Q: What is the starting design, and how does it sit on its target?

A: It is an antibody Fv against an ArsR family transcriptional regulator from Enterobacterales.

Target: MQLEEVAKALKELGHPTRLFIFKHLVKAGEQGLPVGELQKQLGIPSSTLSHHISALVSVGLVTQKPGESNAHVRLSI

Starting heavy chain (HC) and light chain (LC): VH: EVQLVQSGAEVKKPGSSVKVSCKASGYTISKRAVHWVRQAPGQSLEWIGYILDSLGEEDYNQKFKNRATLTVDNPTNTAYMELSSLRSEDTAFYYCVNNYKGLQYWGQGTLVTVSS VL: DIQLTQSPSTLSASVGDRVTITCRASESLYLDGINHLTWFQQKPGKAPKLLMYAASKLQSGVPSRFSGSGSGTEFTLTISSLQPDDFATYYCQQDKSEEISFGQGTKVEVK

Here is the predicted structure of the unmutated complex.
């Protein structure tokens, strides 16, 4: 993993909401969590939550299959 | 028993400010987003914004961004909505709204009347 | 931002009638497998009550005579057999955009 890729991932986790999301997904393990469950815990607009999750996906910390309701921590490490 | 209790009705003059309180019981208000919504008499609902205090996240309807301020006071478990530069069209019922454990909770509403 | 237009604005109906209310969005509310549309019921002097979320999912404690359908830009709320408790104003709401917005409302009143 290149230093630039690590730096981008850490930048995204510097946002408190994305850190909260990531911590809950780590706690959930391989099963992950439905995005609707995260929304219920945070109460933020659905598009705002989707934006945060997409940011975590784009830097490789989280995976979410197209059309799937669950998000997961990336297990490749 | 989750409950949101808002401050009482207010009568204000144009150009002044109002601060509506929303006290939570049964949960910690800062840990979930608190939304504020208003409704002019006989009109539809209008979203003002939200604050998720524990995570430092807030956002506003662009219409209110320069006049509305949302805050939370953790020691009193109370959210506040302040609206400045009041106009007659700001006359409305103001509601705080929060989601807790899959259920949606509304304050009882606060009537703010702006008149000369 | 996203505008929601409800039709009709007012609907006169009798107990037992099938009632259909339409909400049209200025752009698609579909995002990540979900239509981000919520329906509320409001009676005079009371705060709104959540009826349906994700366009078609019934909120806990809401009678099954309420159903929701639609996708993208056009949605309907249906009451299969109107009851006396159902005379109220109904609002659709979207949170697909970061600026939450509501429809103008549909008043269901006694014929």

Numbering is sequential along each chain. Every structure and outcome here is computed, not measured.

HC R32, A33, H35, Y50 and L52 line the target's Q41 to P45 stretch, mostly loop. HC L55 and E57 meet the helix bearing target T17, while LC CDR1 and CDR3 hydrogen-bond to target S46, S47 and S50.

Q: Evaluate how HC K101H/LC H36N affects this binder.

A: It probably outperforms the start and becomes the best design so far. LC N36 keeps the histidine's hydrogen bond to target S46, with less packing, while LC L31 and Y53 gain packing against target S50 and K40. HC 101 makes no steady contact either way. The smaller asparagine may let its neighbors settle closer, but neither mutation is tested alone.

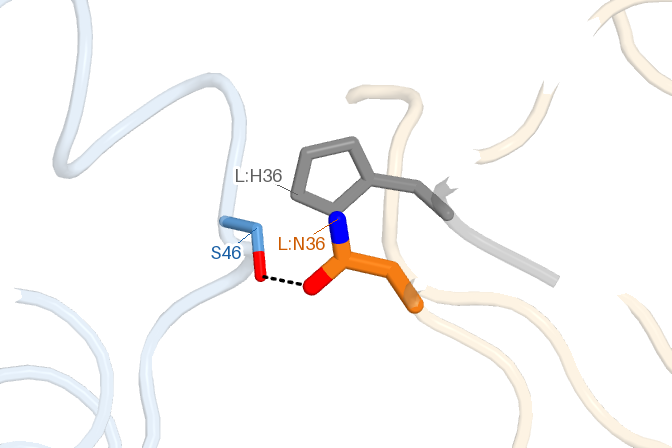
LC H36N beside target S46, with the old side chain gray, the new one orange and target residues blue. Dashes in these pictures mark polar contacts in a single prediction; the text follows the consensus of the predictions, so the two can differ.

Q: Does HC N99S do anything to binding at all?

A: Not really; it is predicted to be neutral and is not kept. The asparagine only grazes target Q39, K40 and G43. Serine rests against G43, perhaps offsetting the hydrogen bonds lost from LC D32 and D95 to target S50 and S46.

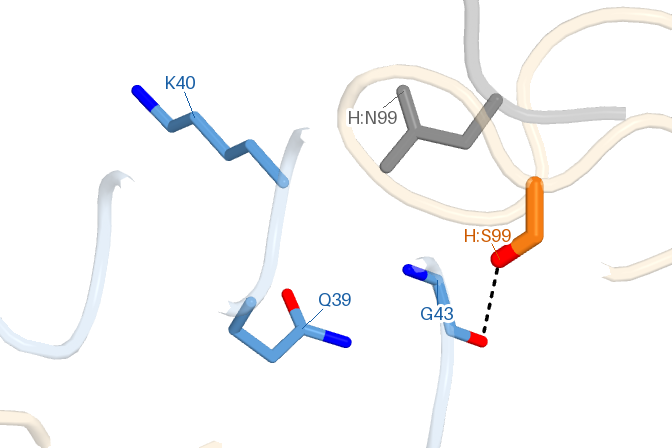
HC N99S with target Q39, K40 and G43.

Q: Would HC R32M/LC I100F be considered affinity-maturing?

A: No, it erodes predicted affinity. Methionine cannot make the arginine's hydrogen bond to the target Q41 backbone. LC F100 still lies against target P45, but LC D95 loses a bond to target S46. Either mutation could be responsible.

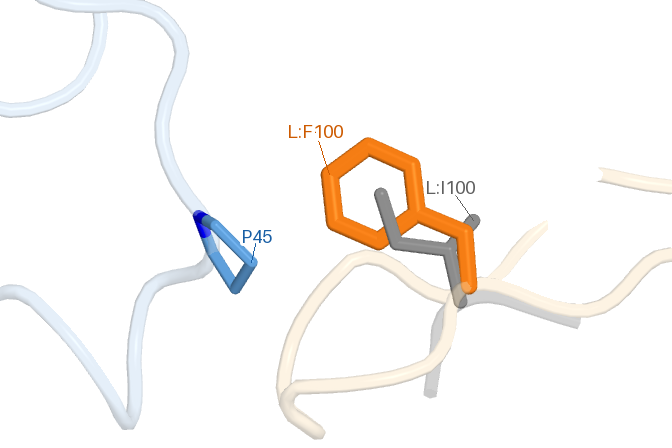
LC I100F with target P45.

Q: What does LC E98Y do to binding?

A: Nothing notable in the predictions, so E98 stays. Its backbone bond to target S47 gives way to a tyrosine that lies against S47, T48 and H51 and hydrogen-bonds to H51. Meanwhile LC Y53 stops packing against target K40, so gains and losses may cancel.

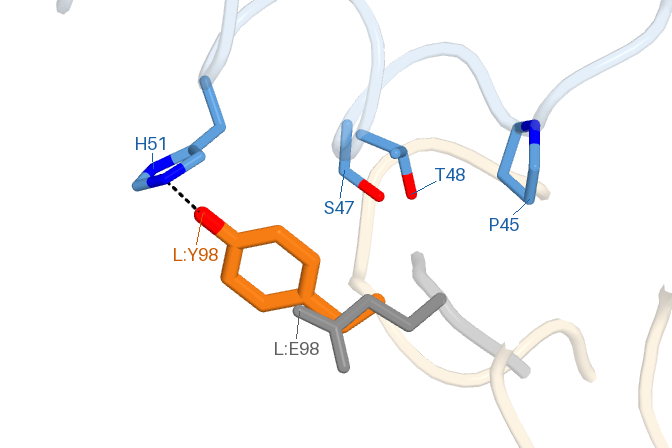
LC E98Y with target P45, S47, T48 and H51.

Q: True or false: HC E57R/LC S97T strengthens binding.

A: False; predicted binding gets far weaker. The mutant has no reliable pose, so its contacts are unknown. HC E57 normally accepts hydrogen bonds from target T17 and H52, a role that suits a long, positive arginine poorly. LC S97 only brushes the target, making the arginine the likelier cause.

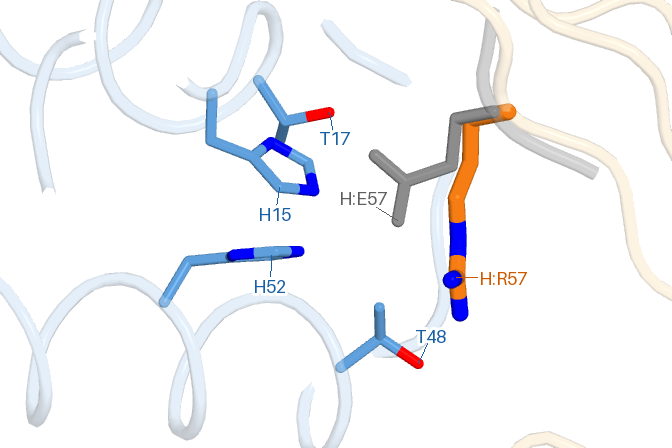
HC E57R with target H15, T17, T48 and H52.

Q: I need a binder at least as good as the best design so far. Does LC Y53H clear that bar?

A: Yes, it is predicted to match it, without replacing it. This framework tyrosine packs against and hydrogen-bonds to target K40, whereas histidine makes no steady contact. HC H101 and N99 gain packing against target K40 and G43, which may compensate.

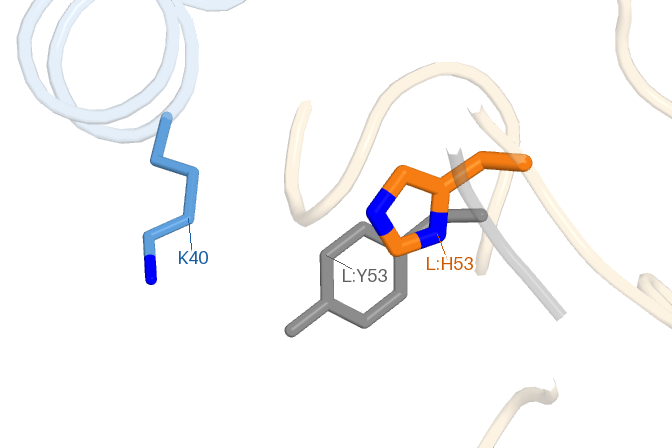
LC Y53H with target K40.

Q: Evaluate HC E57T/LC Y53M against the best design so far.

A: It probably underperforms. Threonine appears too short to keep the glutamate's bonds to target T17 and H52. Methionine lets go of target K40, and LC D32 and D95 lose bonds to target S50 and S46. Since losing LC Y53 is tolerated with histidine, suspicion falls on HC 57.

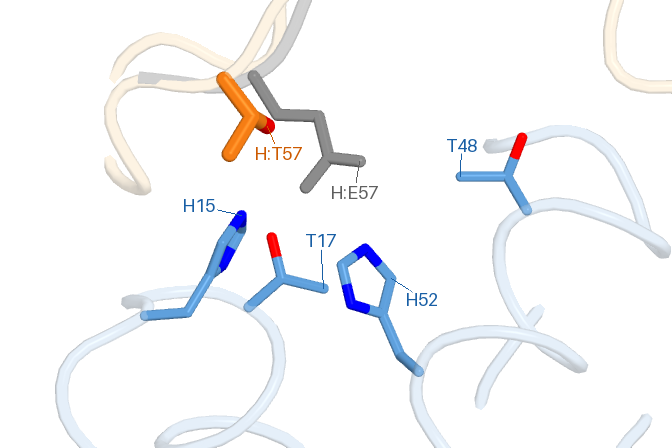
HC E57T with target H15, T17, T48 and H52.

Q: Does LC K96Y do anything to binding?

A: Yes, it is predicted to weaken it. The backbone at this position loses part of its hydrogen bonding to target S47, and LC L31 and D32 lose their hold on target S50. The bulky ring may disturb how the two LC loops sit together.

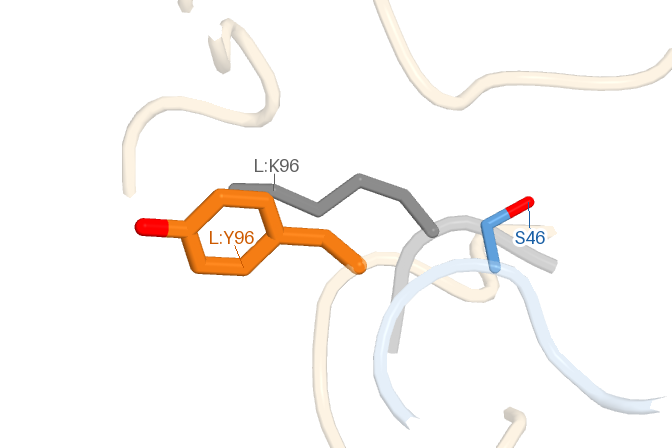
LC K96Y with target S46.

Q: Would HC N99Y count as affinity-maturing?

A: No, predicted affinity stays flat, and N99 remains. Tyrosine reaches further, hydrogen-bonding to target Q39 and packing against Q39 and G43. HC R32 gains a bond to the target K40 backbone, while LC Y53 loses its packing against K40. With serine also neutral, this position seems indifferent to size.

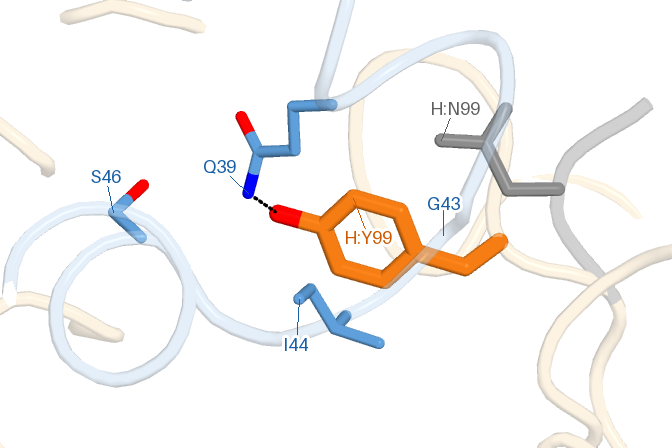
HC N99Y with target Q39, G43, I44 and S46, the old binder laid onto the new pose.

Q: What does LC D95S/I100T do to binding?

A: It weakens predicted binding. Serine keeps the backbone bond to target S46 but loses the aspartate's side-chain bond. The smaller, more polar threonine gives up the isoleucine's contact with target P45, and LC Y53 stops packing against target K40. Both mutations plausibly cost something.

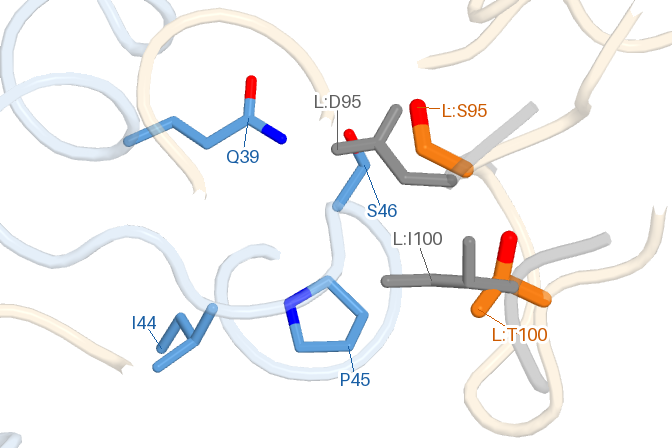
LC D95S/I100T with target Q39, I44, P45 and S46.

Q: True or false: HC L55E strengthens binding.

A: False; modelled binding gets far weaker. Leucine covers target P16, T17 and F20. Glutamate adds a bond to the T17 backbone but loses F20, while LC Y53 and D95 lose contacts with target K40 and S46. Placing a charge on this largely nonpolar patch probably costs more than the new bond repays.

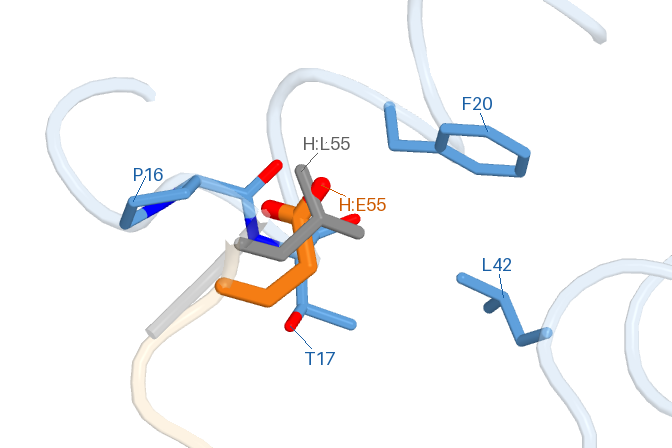
HC L55E with target P16, T17, F20 and L42.

Q: Does HC A33E/LC D95K at least equal the best design so far?

A: No, it is predicted to fall far short, with no trustworthy pose. HC A33 sits against target G43 and bonds backbone to backbone with L42, probably leaving little room for glutamate. Lysine reverses the charge of the aspartate that bonds to target S46. Either could disrupt the fit.

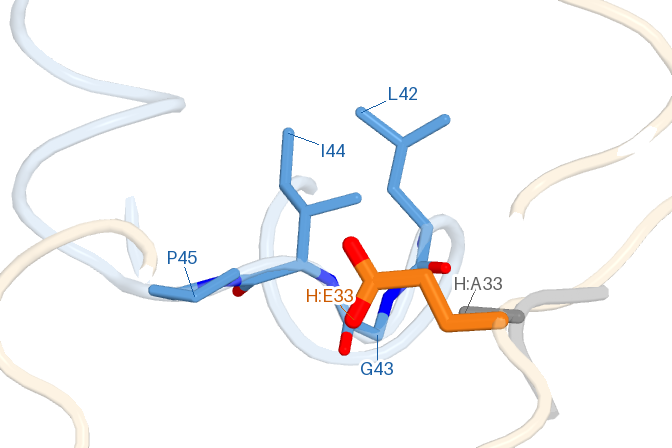
HC A33E with target L42, G43, I44 and P45, the mutant laid onto the earlier design's pose.

Q: Evaluate how HC R32T/LC I34A affects the binder.

A: It probably outperforms the best design so far, and takes its place. Threonine gives up the arginine's bond to the target Q41 backbone, and alanine drops the isoleucine's faint touch on target G36. These contacts do not explain the gain, but they suggest the arginine's bond is dispensable.

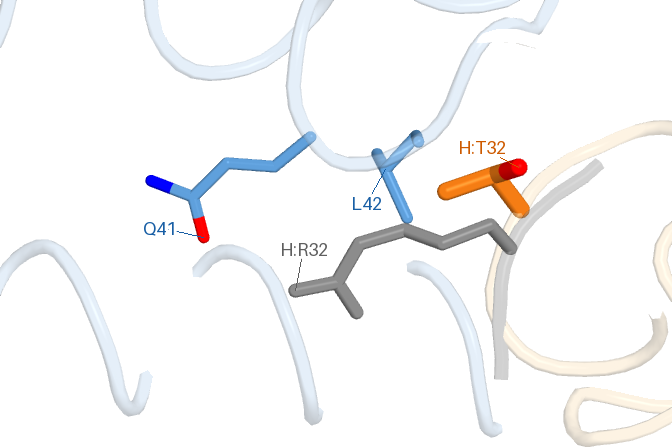
HC R32T with target Q41 and L42.

Q: Does HC Y50F/E57S do anything to binding?

A: Yes, it is expected to weaken it. Phenylalanine lies against target I44 and P45 just as tyrosine does. Serine, however, loses the glutamate's bonds to target T17 and H52, and LC E98 loses one to target H51. The shortened HC 57 side chain is the likelier cause.

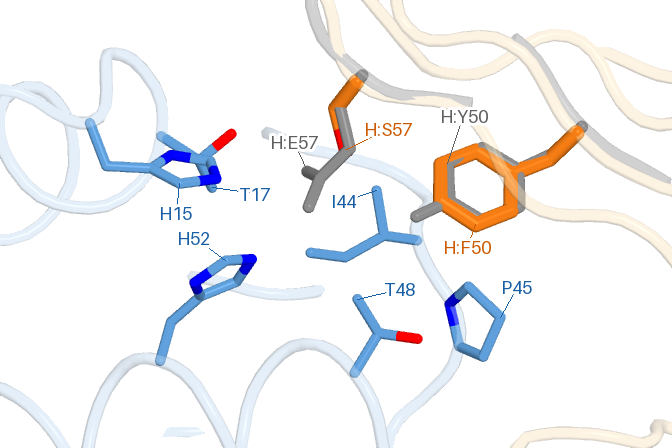
HC Y50F/E57S with target H15, T17, I44, P45, T48 and H52.

Q: Would LC K96A be considered affinity-maturing?

A: Yes, it matures predicted affinity and is carried forward. In this background, lysine and alanine both only skim target S47. LC L31 gains packing against S47 and LC D95 a backbone bond to target S46, although LC E98 loses its bond to target H51. Given the tyrosine result, less bulk here may help the loops seat.

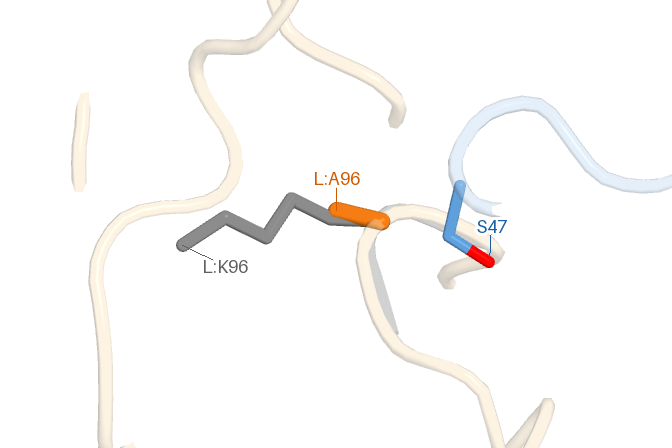
LC K96A with target S47.

Q: What does LC D32P/S97H do to binding?

A: Predicted binding holds steady, and neither mutation is kept. Proline loses the aspartate's bonds to target S50 and Q64, and LC L31 comes off target S47. Histidine retains the serine's backbone bond to S47. The contacts do not show why the losses cost so little.

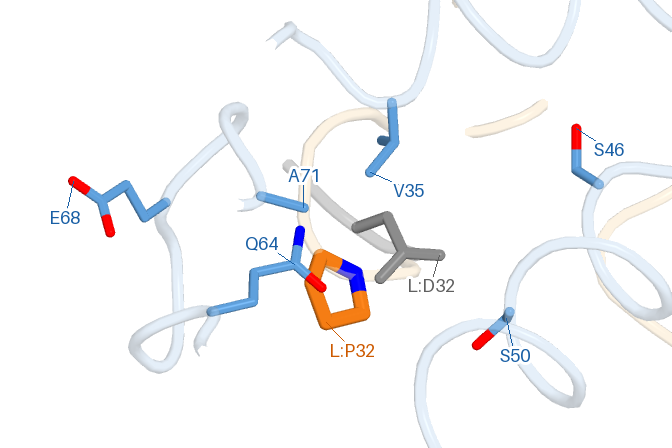
LC D32P with target V35, S46, S50, Q64, E68 and A71.

Q: True or false: HC L52F/E57R strengthens binding.

A: False; predicted binding gets far weaker. Arginine forfeits the bonds to target T17 and H52. Phenylalanine keeps target I44 but trades L42 for F20, and HC A33 loses its backbone bond to L42. New bonds from LC Y53 and Q59 to target E37 and K40 suggest a shifted pose, which either mutation could cause.

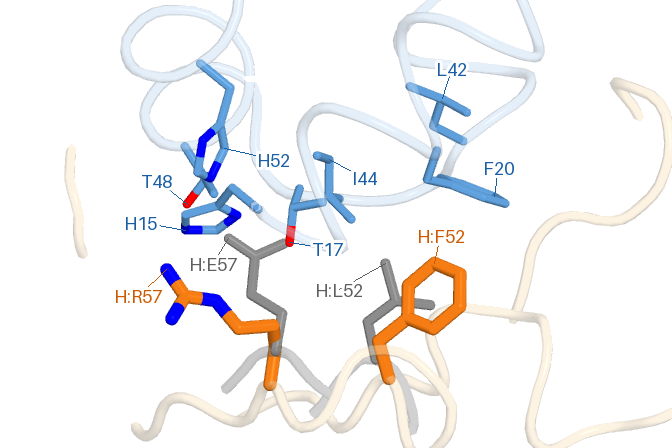
HC L52F/E57R with target H15, T17, F20, L42, I44, T48 and H52.

Q: Which design comes out best overall?

A: The one carrying HC R32T/K101H and LC I34A/H36N/K96A. It is predicted to bind far better than the start, with moderate confidence in the modelled interface.

Its sequence: VH: EVQLVQSGAEVKKPGSSVKVSCKASGYTISKTAVHWVRQAPGQSLEWIGYILDSLGEEDYNQKFKNRATLTVDNPTNTAYMELSSLRSEDTAFYYCVNNYHGLQYWGQGTLVTVSS VL: DIQLTQSPSTLSASVGDRVTITCRASESLYLDGANNLTWFQQKPGKAPKLLMYAASKLQSGVPSRFSGSGSGTEFTLTISSLQPDDFATYYCQQDASEEISFGQGTKVEVK

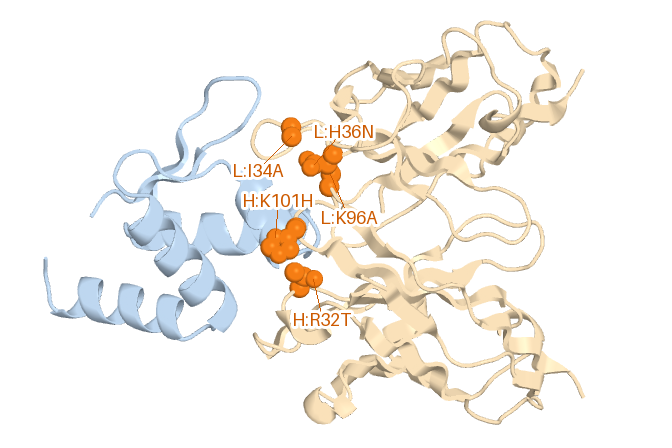
The final complex, with the target pale blue, the binder pale orange and side chains that differ from the start as orange spheres.

Q: What does this target want from a binder?

A: The predictions favor nonpolar cover for target P16, T17 and F20 from HC L55, and for target L42 to P45 from a small HC A33, an aromatic HC Y50, HC L52 and LC I100. HC H35 adds a bond to the target G43 backbone.

They also favor well-placed hydrogen bonding: HC E57 to target T17 and H52, LC N36 and D95 to target S46, and the LC CDR3 backbone to target S47. Every mutant replacing HC E57 or LC D95 fares worse, though each carries a second mutation.

A small residue is favored at LC 96, while HC 99, LC 53 and LC 98 tolerate the changes tried. The predictions argue against a negative charge at HC 55 and a bulky ring at LC 96 and, less directly, against short or positive side chains at HC 57 and LC 95 or crowding at HC 33.